Side-chain changes in a nanobody directed at a high-potential iron-sulfur protein

The target is the high-potential iron-sulfur protein from Comamonadaceae.

Target sequence: MVDEKEPQAVTLSYVSDASRVDKTKFPAYAAGSRCSTCALYQGAPSDASGPCPLFQGKRVAASGWCSAWAKKA

Starting nanobody sequence, numbered sequentially: QVQLVEYGGGSVQAGGYLRLSCVASGSISDIVREGWYRQAPGKERELVASIWILDVTMYADSVKGRFTISRDNAKNTVYLQMNSLKPEDTAVYYCAARDQYSHEFNYWGQGTQVTVSS

Co-folded model of the target and the binder:
Amino acid sequence: MVDEKEPQAVTLSYVSDASRVDKTKFPAYAAGSRCSTCALYQGAPSDASGPCPLFQGKRVAASGWCSAWAKKA
Amino acid sequence: QVQLVEYGGGSVQAGGYLRLSCVASGSISDIVREGWYRQAPGKERELVASIWILDVTMYADSVKGRFTISRDNAKNTVYLQMNSLKPEDTAVYYCAARDQYSHEFNYWGQGTQVTVSS
Repeated sequence: MVDEKEPQAVTLSYVSDASRVDKTKFPAYAAGSRCSTCALYQGAPSDASGPCPLFQGKRVAASGWCSAWAKKA
Repeated sequence: QVQLVEYGGGSVQAGGYLRLSCVASGSISDIVREGWYRQAPGKERELVASIWILDVTMYADSVKGRFTISRDNAKNTVYLQMNSLKPEDTAVYYCAARDQYSHEFNYWGQGTQVTVSS
């Protein structure tokens, strides 16, 4: 599991729960933006966590978020 | 501010190849994603390929196996190698970049024309 304090997580402002996103820093944040809805997320729909290539395949929380989040096509 | 300039557009026959370049300058340290869009006459602009930090890539289904996006960090340049070109690839191609504070691409190049003749 990715630690919120590791260097890459700090760089991307990763949080394991999207409810903790700093909306002052990220005013474009919108509800529904979480790892499980991200184009890069590699977890199954029922998983609580899944791999993310931005963390070298380490697992991110499905309810998490980072500043590189992108909507699925 | 970030500036993006496209190079490498032109005309080729079907089955040919082109390589587009996008040179970025300015305050690029906050860029987390870059990409190529295209727009054909009378159609909406569509994402063709994108690349995130750590060179994570994604492609539209219509170009998978034919197009390759890559980056040279020493030159601040993103490339789109376009192989096996088809007339339906004819469009203006735009380079785009996104900083970490936006959910959408917020910097755009001027566009470069790609024309593929049958």

All structures and effects on binding described here are computational predictions, not measurements.

(1) R98Y+Y101F alters the binder's CDR3. R98 hydrogen-bonds to the backbone of target S67 and W69 and rests against A68, while Y101 lies on target K25 and F26. Our model suggests that the pair hinders recognition of the target, so the starting design remains the incumbent. F101 keeps both of its partners, but Y98 retains only the W69 bond, and binder H103 trades target Y29 and W69 for W65. The lost arginine contacts are a plausible cause, although the two changes are not separated.

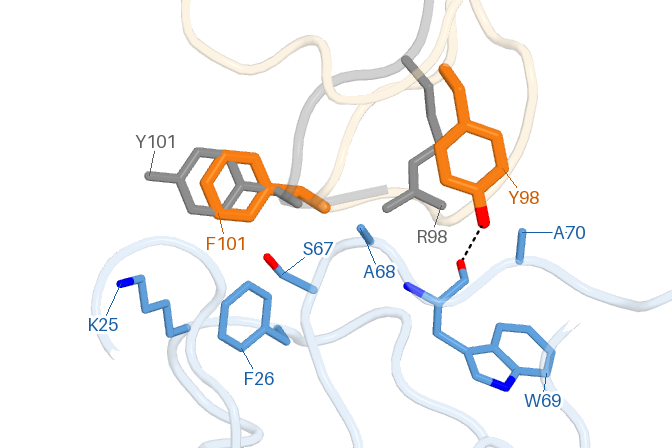
R98Y+Y101F near target K25, F26, S67, A68 and W69, with old side chains in gray, new ones in orange and target residues in blue. These views use one predicted model apiece and draw its polar contacts as dashes; the description keeps to bonds found in a majority of the models.

(2) V56R replaces a CDR2 valine that sits against target L40, P53 and L54. Scoring this change suggests poorer binding, and the incumbent stands. The variant cannot be placed on the target with confidence, so its contacts are unknown. A long, charged side chain probably suits this nonpolar patch less well than compact valine does.

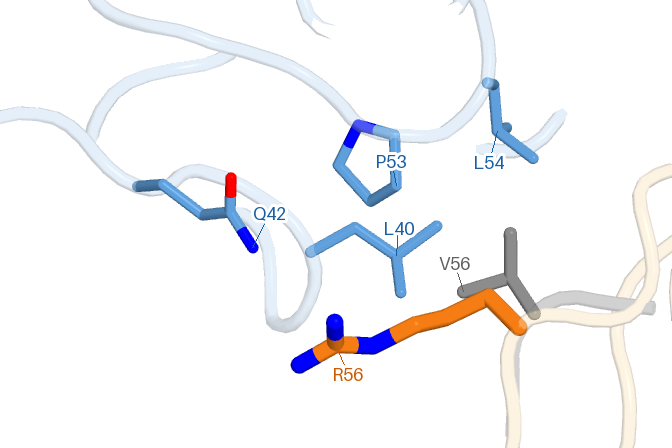
V56R beside target L40, Q42, P53 and L54.

(3) V56L+R98Y+H103I changes the same valine, the arginine that bonds to the target backbone, and a CDR3 histidine touching target A28, Y29 and W69. Relative to the incumbent, the combination is predicted to be strongly detrimental to binding and is dropped. No reliable arrangement of the complex emerges. Disturbing three contact sites together may remove too much support, but no single change can be blamed.

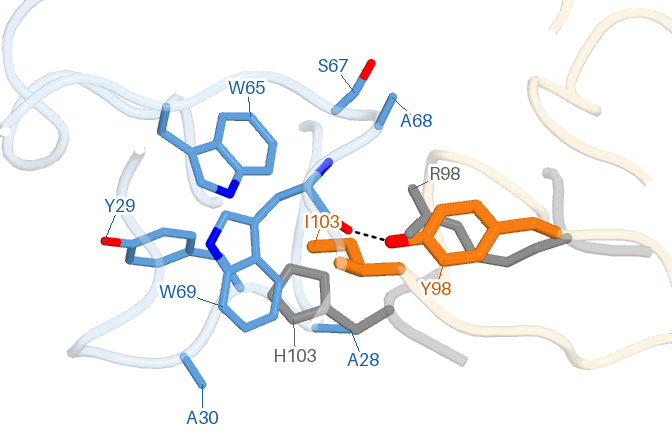
H103I and R98Y with target A28, Y29, S67, A68 and W69.

(4) I53G+H103E removes a CDR2 side chain that touches target L12 and replaces the histidine lying on target A28, Y29 and W69. This form of the binder is predicted to grip the target more tightly and becomes the incumbent. G53 makes no persistent contact, whereas E103 stays against target W69 and forms hydrogen bonds to target S33 and W65. A carboxylate is a good acceptor for serine and tryptophan donors, which may explain the gain, though neither change is tested alone.

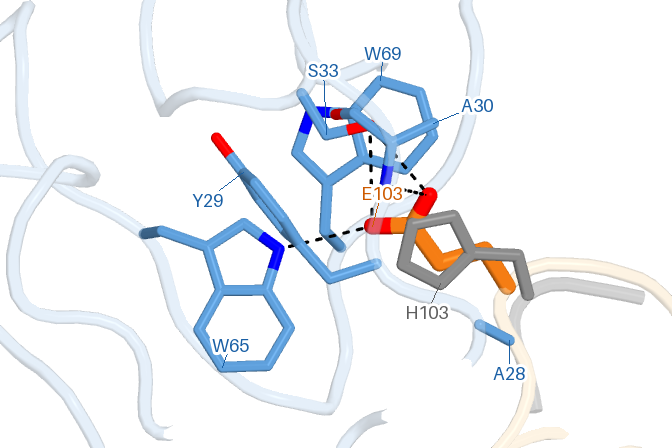
H103E among target A28, Y29, S33, W65 and W69.

(5) W52V+V56Y+E103V replaces the new glutamate, the valine at the nonpolar patch, and CDR2 W52, which contacts target L40, L54 and A70 and bonds to the A68 backbone. Set against the incumbent, the variant shows far inferior computed binding and is discarded. Its placement is too uncertain to assign contacts. Valine can supply neither a broad ring face at 52 nor side-chain hydrogen bonds at 103, and tyrosine may crowd position 56; any of these could contribute.

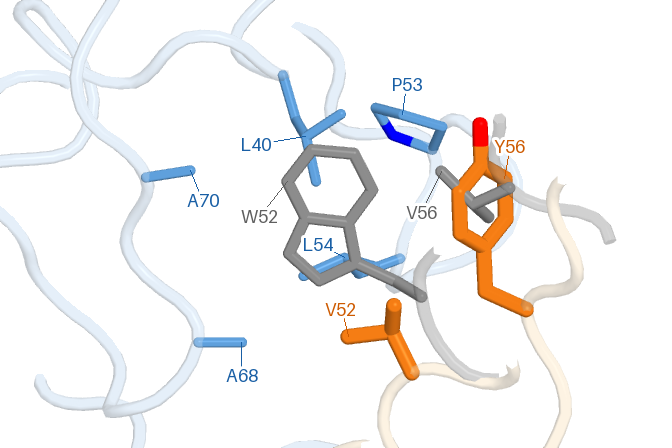
W52V and V56Y with target L40, P53, L54, A68 and A70.

(6) V56T swaps a methyl group for a hydroxyl on the valine facing target L40, P53 and L54. Our model suggests that this greatly hinders recognition, and V56 is retained. The variant has no dependable bound position. Because threonine is nearly the same shape as valine, polarity is the likely problem: a hydroxyl buried here would give up water without an obvious replacement partner.

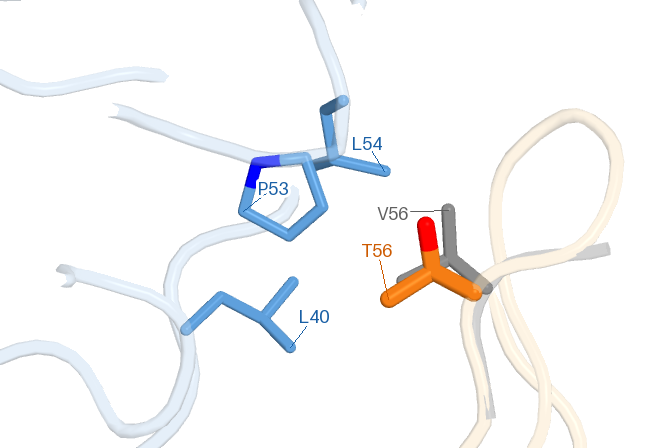
V56T, laid onto the earlier design's pose, beside target L40, P53 and L54.

(7) I28T+G53I+L54F changes one CDR1 and two CDR2 residues, none of which consistently touches the target in the incumbent. Scoring the combination suggests better binding, and all three changes are carried forward. T28 still has no regular partner, the restored I53 again meets target L12, and binder F54 spreads across target Q8, L12 and L54. Added nonpolar contact between CDR2 and the helix bearing Q8 and L12 probably accounts for the gain, although this variant alone cannot divide the credit.

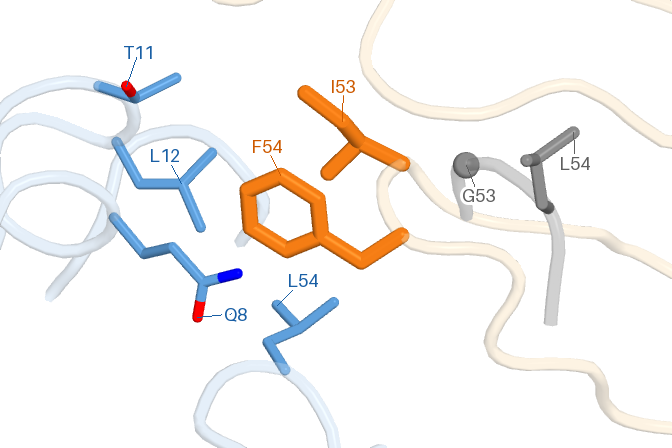
L54F and G53I near target Q8, T11, L12 and L54, with the old binder laid onto the new pose.

(8) F54H+M58R puts polar side chains in place of binder F54, which covers target Q8, L12 and L54, and CDR2 M58, which touches target A39. The pair is predicted to be detrimental to binding relative to the incumbent and is not adopted. H54 keeps Q8 and bonds to the backbone of target L54 but loses L12, while R58 contacts target L40 instead of A39. The new hydrogen bond apparently does not repay the lost hydrophobic packing, though the charge at 58 may also matter.

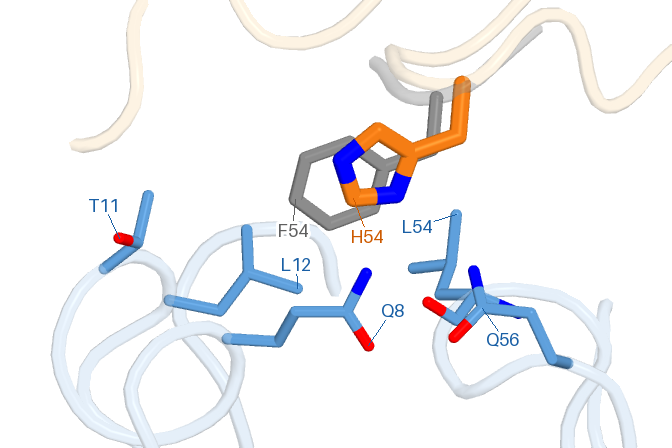
F54H with target Q8, T11, L12, L54 and Q56.

(9) R33K shortens a basic CDR1 residue that only grazes target A70. The R33K form is expected to grip the target less tightly, so the arginine stays. K33 has no lasting target contact, and CDR2 contacts shift. Binder W52 loses target L54 and its bond to the A68 backbone, now simply resting against A68, while target L40 passes from binder V56 to M58. Binder R33 may therefore act indirectly, by helping to position its neighbors.

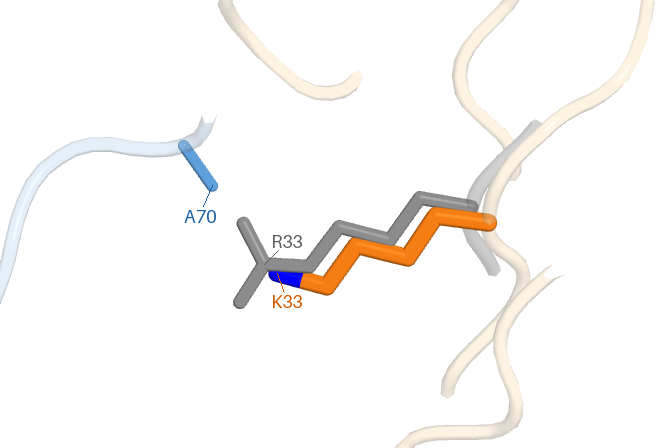
R33K beside target A70.

(10) R33T+F54Y+R98Q changes the arginine near target A70, the ring on target Q8, L12 and L54, and the arginine spanning target S67 to W69. Compared with the incumbent, its modelled binding is inferior, and it is set aside. T33 makes no stable contact, Y54 loses L12, and Q98 keeps only the W69 backbone bond. Binder W52 also loses its bond to target A68. These scattered losses seem to outweigh new contacts from binder M58 to target L40 and from E103 to the target A30 backbone.

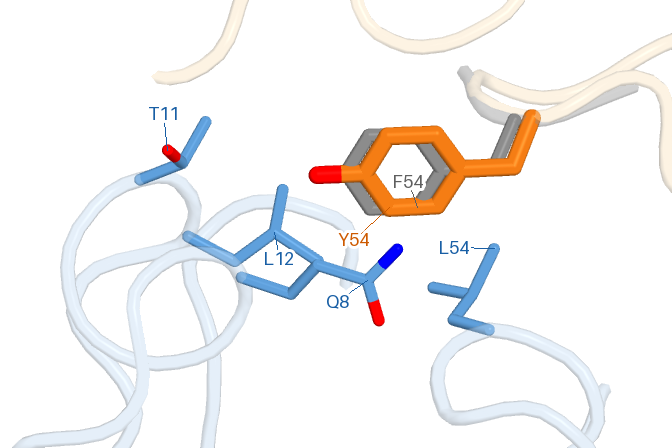
F54Y near target Q8, T11, L12 and L54.

(11) F54L returns the binder's phenylalanine on target Q8, L12 and L54 to the original leucine. Our model suggests that the reversal hinders recognition, and F54 is kept. The leucine only brushes target Q8 and L54 and no longer reaches L12. With binder T28 and I53 unchanged, this isolates a contribution from phenylalanine, whose larger, flat surface presumably bridges a gap that leucine cannot.

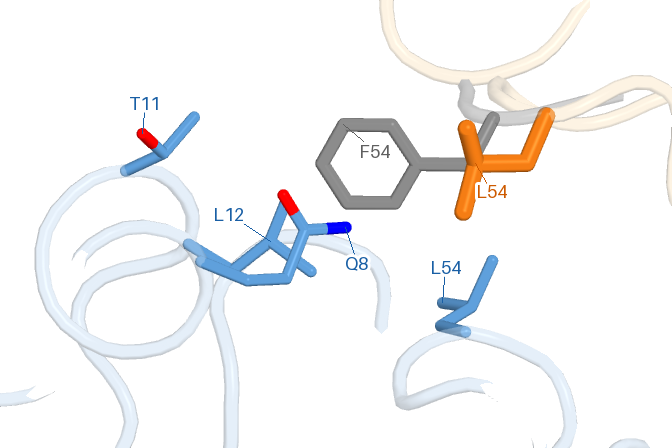
F54L with target Q8, T11, L12 and L54.

(12) S102A removes the hydroxyl from a CDR3 serine in marginal contact with target A28. Scoring the change suggests essentially unchanged binding, and the incumbent keeps its serine. A102 touches A28 just as lightly, so the hydroxyl appears to add little at this edge of the interface.

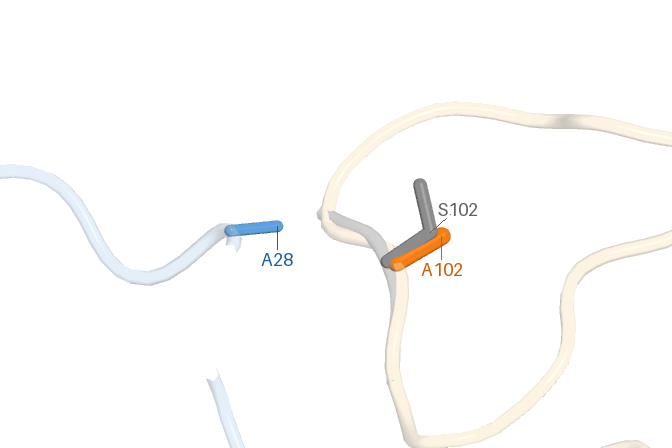
S102A beside target A28.

(13) W52F reduces the ring that lies against target L40, L54 and A70 and donates a hydrogen bond to the A68 backbone. The change is predicted to be beneficial for binding and gives a new incumbent. F52 keeps all three nonpolar partners without the hydrogen bond, and target L40 now meets binder M58 instead of V56. The bond thus seems dispensable, perhaps because the smaller ring fits the patch more comfortably.

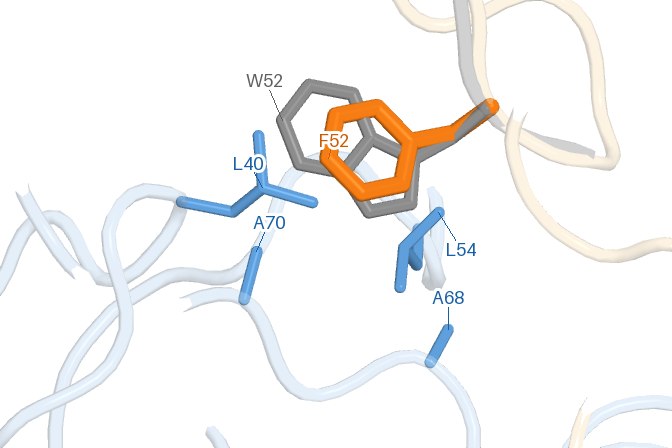
W52F among target L40, L54, A68 and A70.

(14) F52Y+M58E+E103H changes the ring on target L40, L54 and A70, the methionine on target A39 and L40, and the glutamate that now bonds to target S33 and lies against W69. This form is predicted to hold the target less tightly and is not kept. Y52 preserves the ring's contacts, E58 loses A39, and H103 touches target Y29 and W69 without the S33 bond. Losing that bond and placing a charge beside a leucine are both plausible costs, and an effect of the tyrosine hydroxyl cannot be excluded.

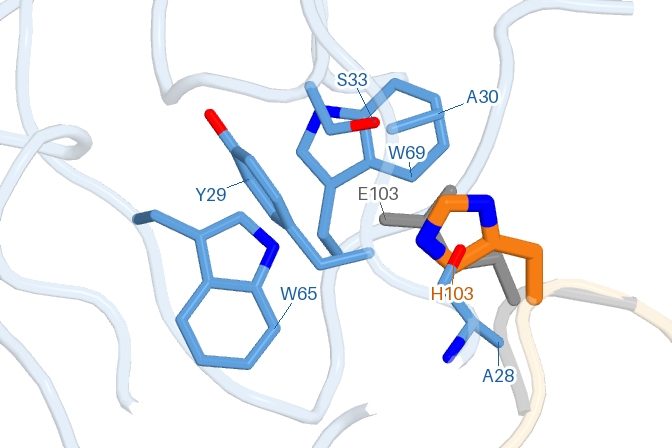
E103H with target A28, Y29, S33, W65 and W69.

(15) F54Y+R98D adds a hydroxyl to the binder ring now resting on target Q8 and L12, and replaces the arginine that engages target S67, A68 and W69. Set against the incumbent, the variant has far inferior predicted binding and is rejected. The model yields no trustworthy geometry for the complex. Aspartate is short and cannot donate hydrogen bonds to backbone carbonyls as arginine does, making it a likely contributor, but the tyrosine may share the blame.

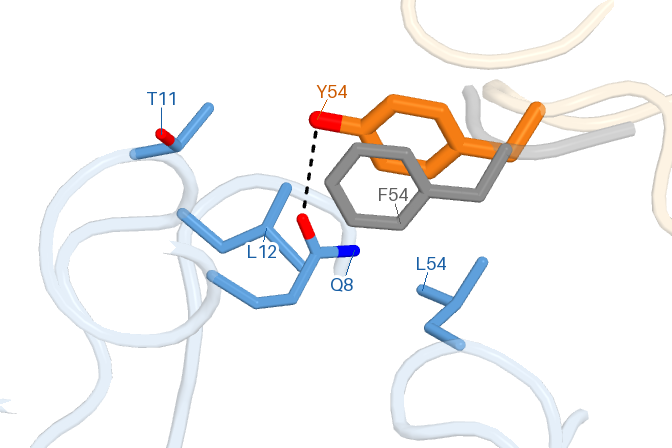
F54Y beside target Q8, T11, L12 and L54.

(16) V32M lengthens a CDR1 side chain that touches target A68. Our model suggests that this has little effect on recognition, and V32 remains. M32 still contacts A68, while binder I53 loses its contact with target L12. The position appears to accept a longer nonpolar residue without profiting from it.

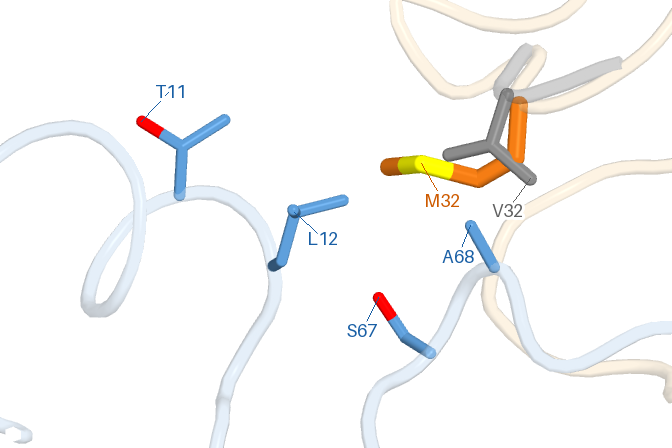
V32M near target T11, L12, S67 and A68.

(17) F52L substitutes a branched aliphatic side chain for the ring on target L40, L54 and A70. Scoring this change suggests much poorer binding, so F52 stays. L52 reaches only L40. Hydrophobicity alone seems insufficient here, since phenylalanine, tryptophan and tyrosine all span the three target residues and leucine does not.

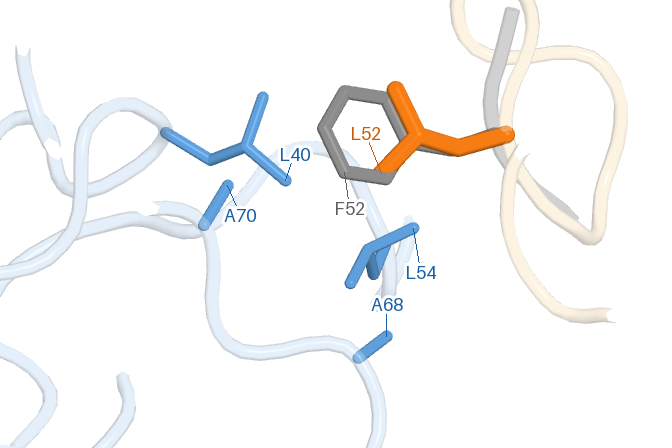
F52L with target L40, L54, A68 and A70.

The best design overall is variant 13, which carries I28T+W52F+L54F+H103E relative to the start. It is predicted to bind far better than the starting nanobody, and its interface is modelled with confidence.

Final sequence: QVQLVEYGGGSVQAGGYLRLSCVASGSTSDIVREGWYRQAPGKERELVASIFIFDVTMYADSVKGRFTISRDNAKNTVYLQMNSLKPEDTAVYYCAARDQYSEEFNYWGQGTQVTVSS

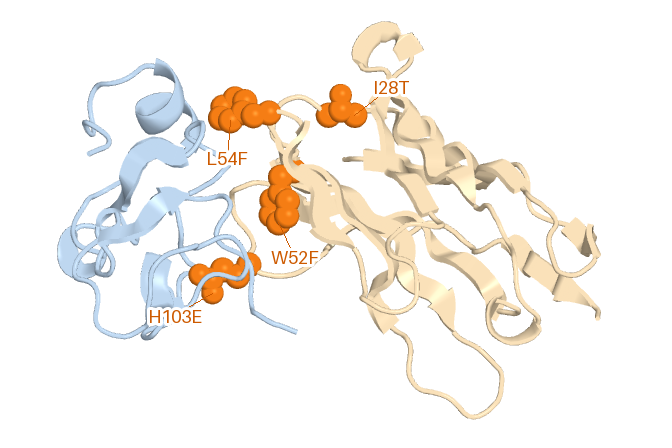
The final complex, with the target in pale blue, the binder in pale orange and side chains that differ from the start as orange spheres.

For this target, the predictions favor a nonpolar CDR2 paired with a hydrogen-bonding CDR3. Single changes give the clearest evidence at three binder positions: phenylalanine at 52 to cover target L40, L54 and A70, phenylalanine at 54 to reach target Q8 and L12, and compact, nonpolar valine at 56 against target P53 and L54. Binder I53 and M58 extend this surface, the first onto target L12 and the second onto A39 and L40.

In CDR3, the favored residues are R98, a long donor to the target S67 and W69 backbone, and E103, an acceptor for target S33, although both preferences rest on combined changes. Binder Q100 bonds to target S67, and Y101 lies on target K25 and F26, but neither is tested alone. Binder positions 32 and 102 tolerate the substitutions tried, and T28 has no demonstrated role.

The predictions argue against polar or charged residues at binder position 56, leucine in place of either CDR2 ring, and even a lysine in place of binder R33, despite that arginine's slight contact. Less certainly, they also disfavor polar rings at 54, a charge at 58 and the loss of R98.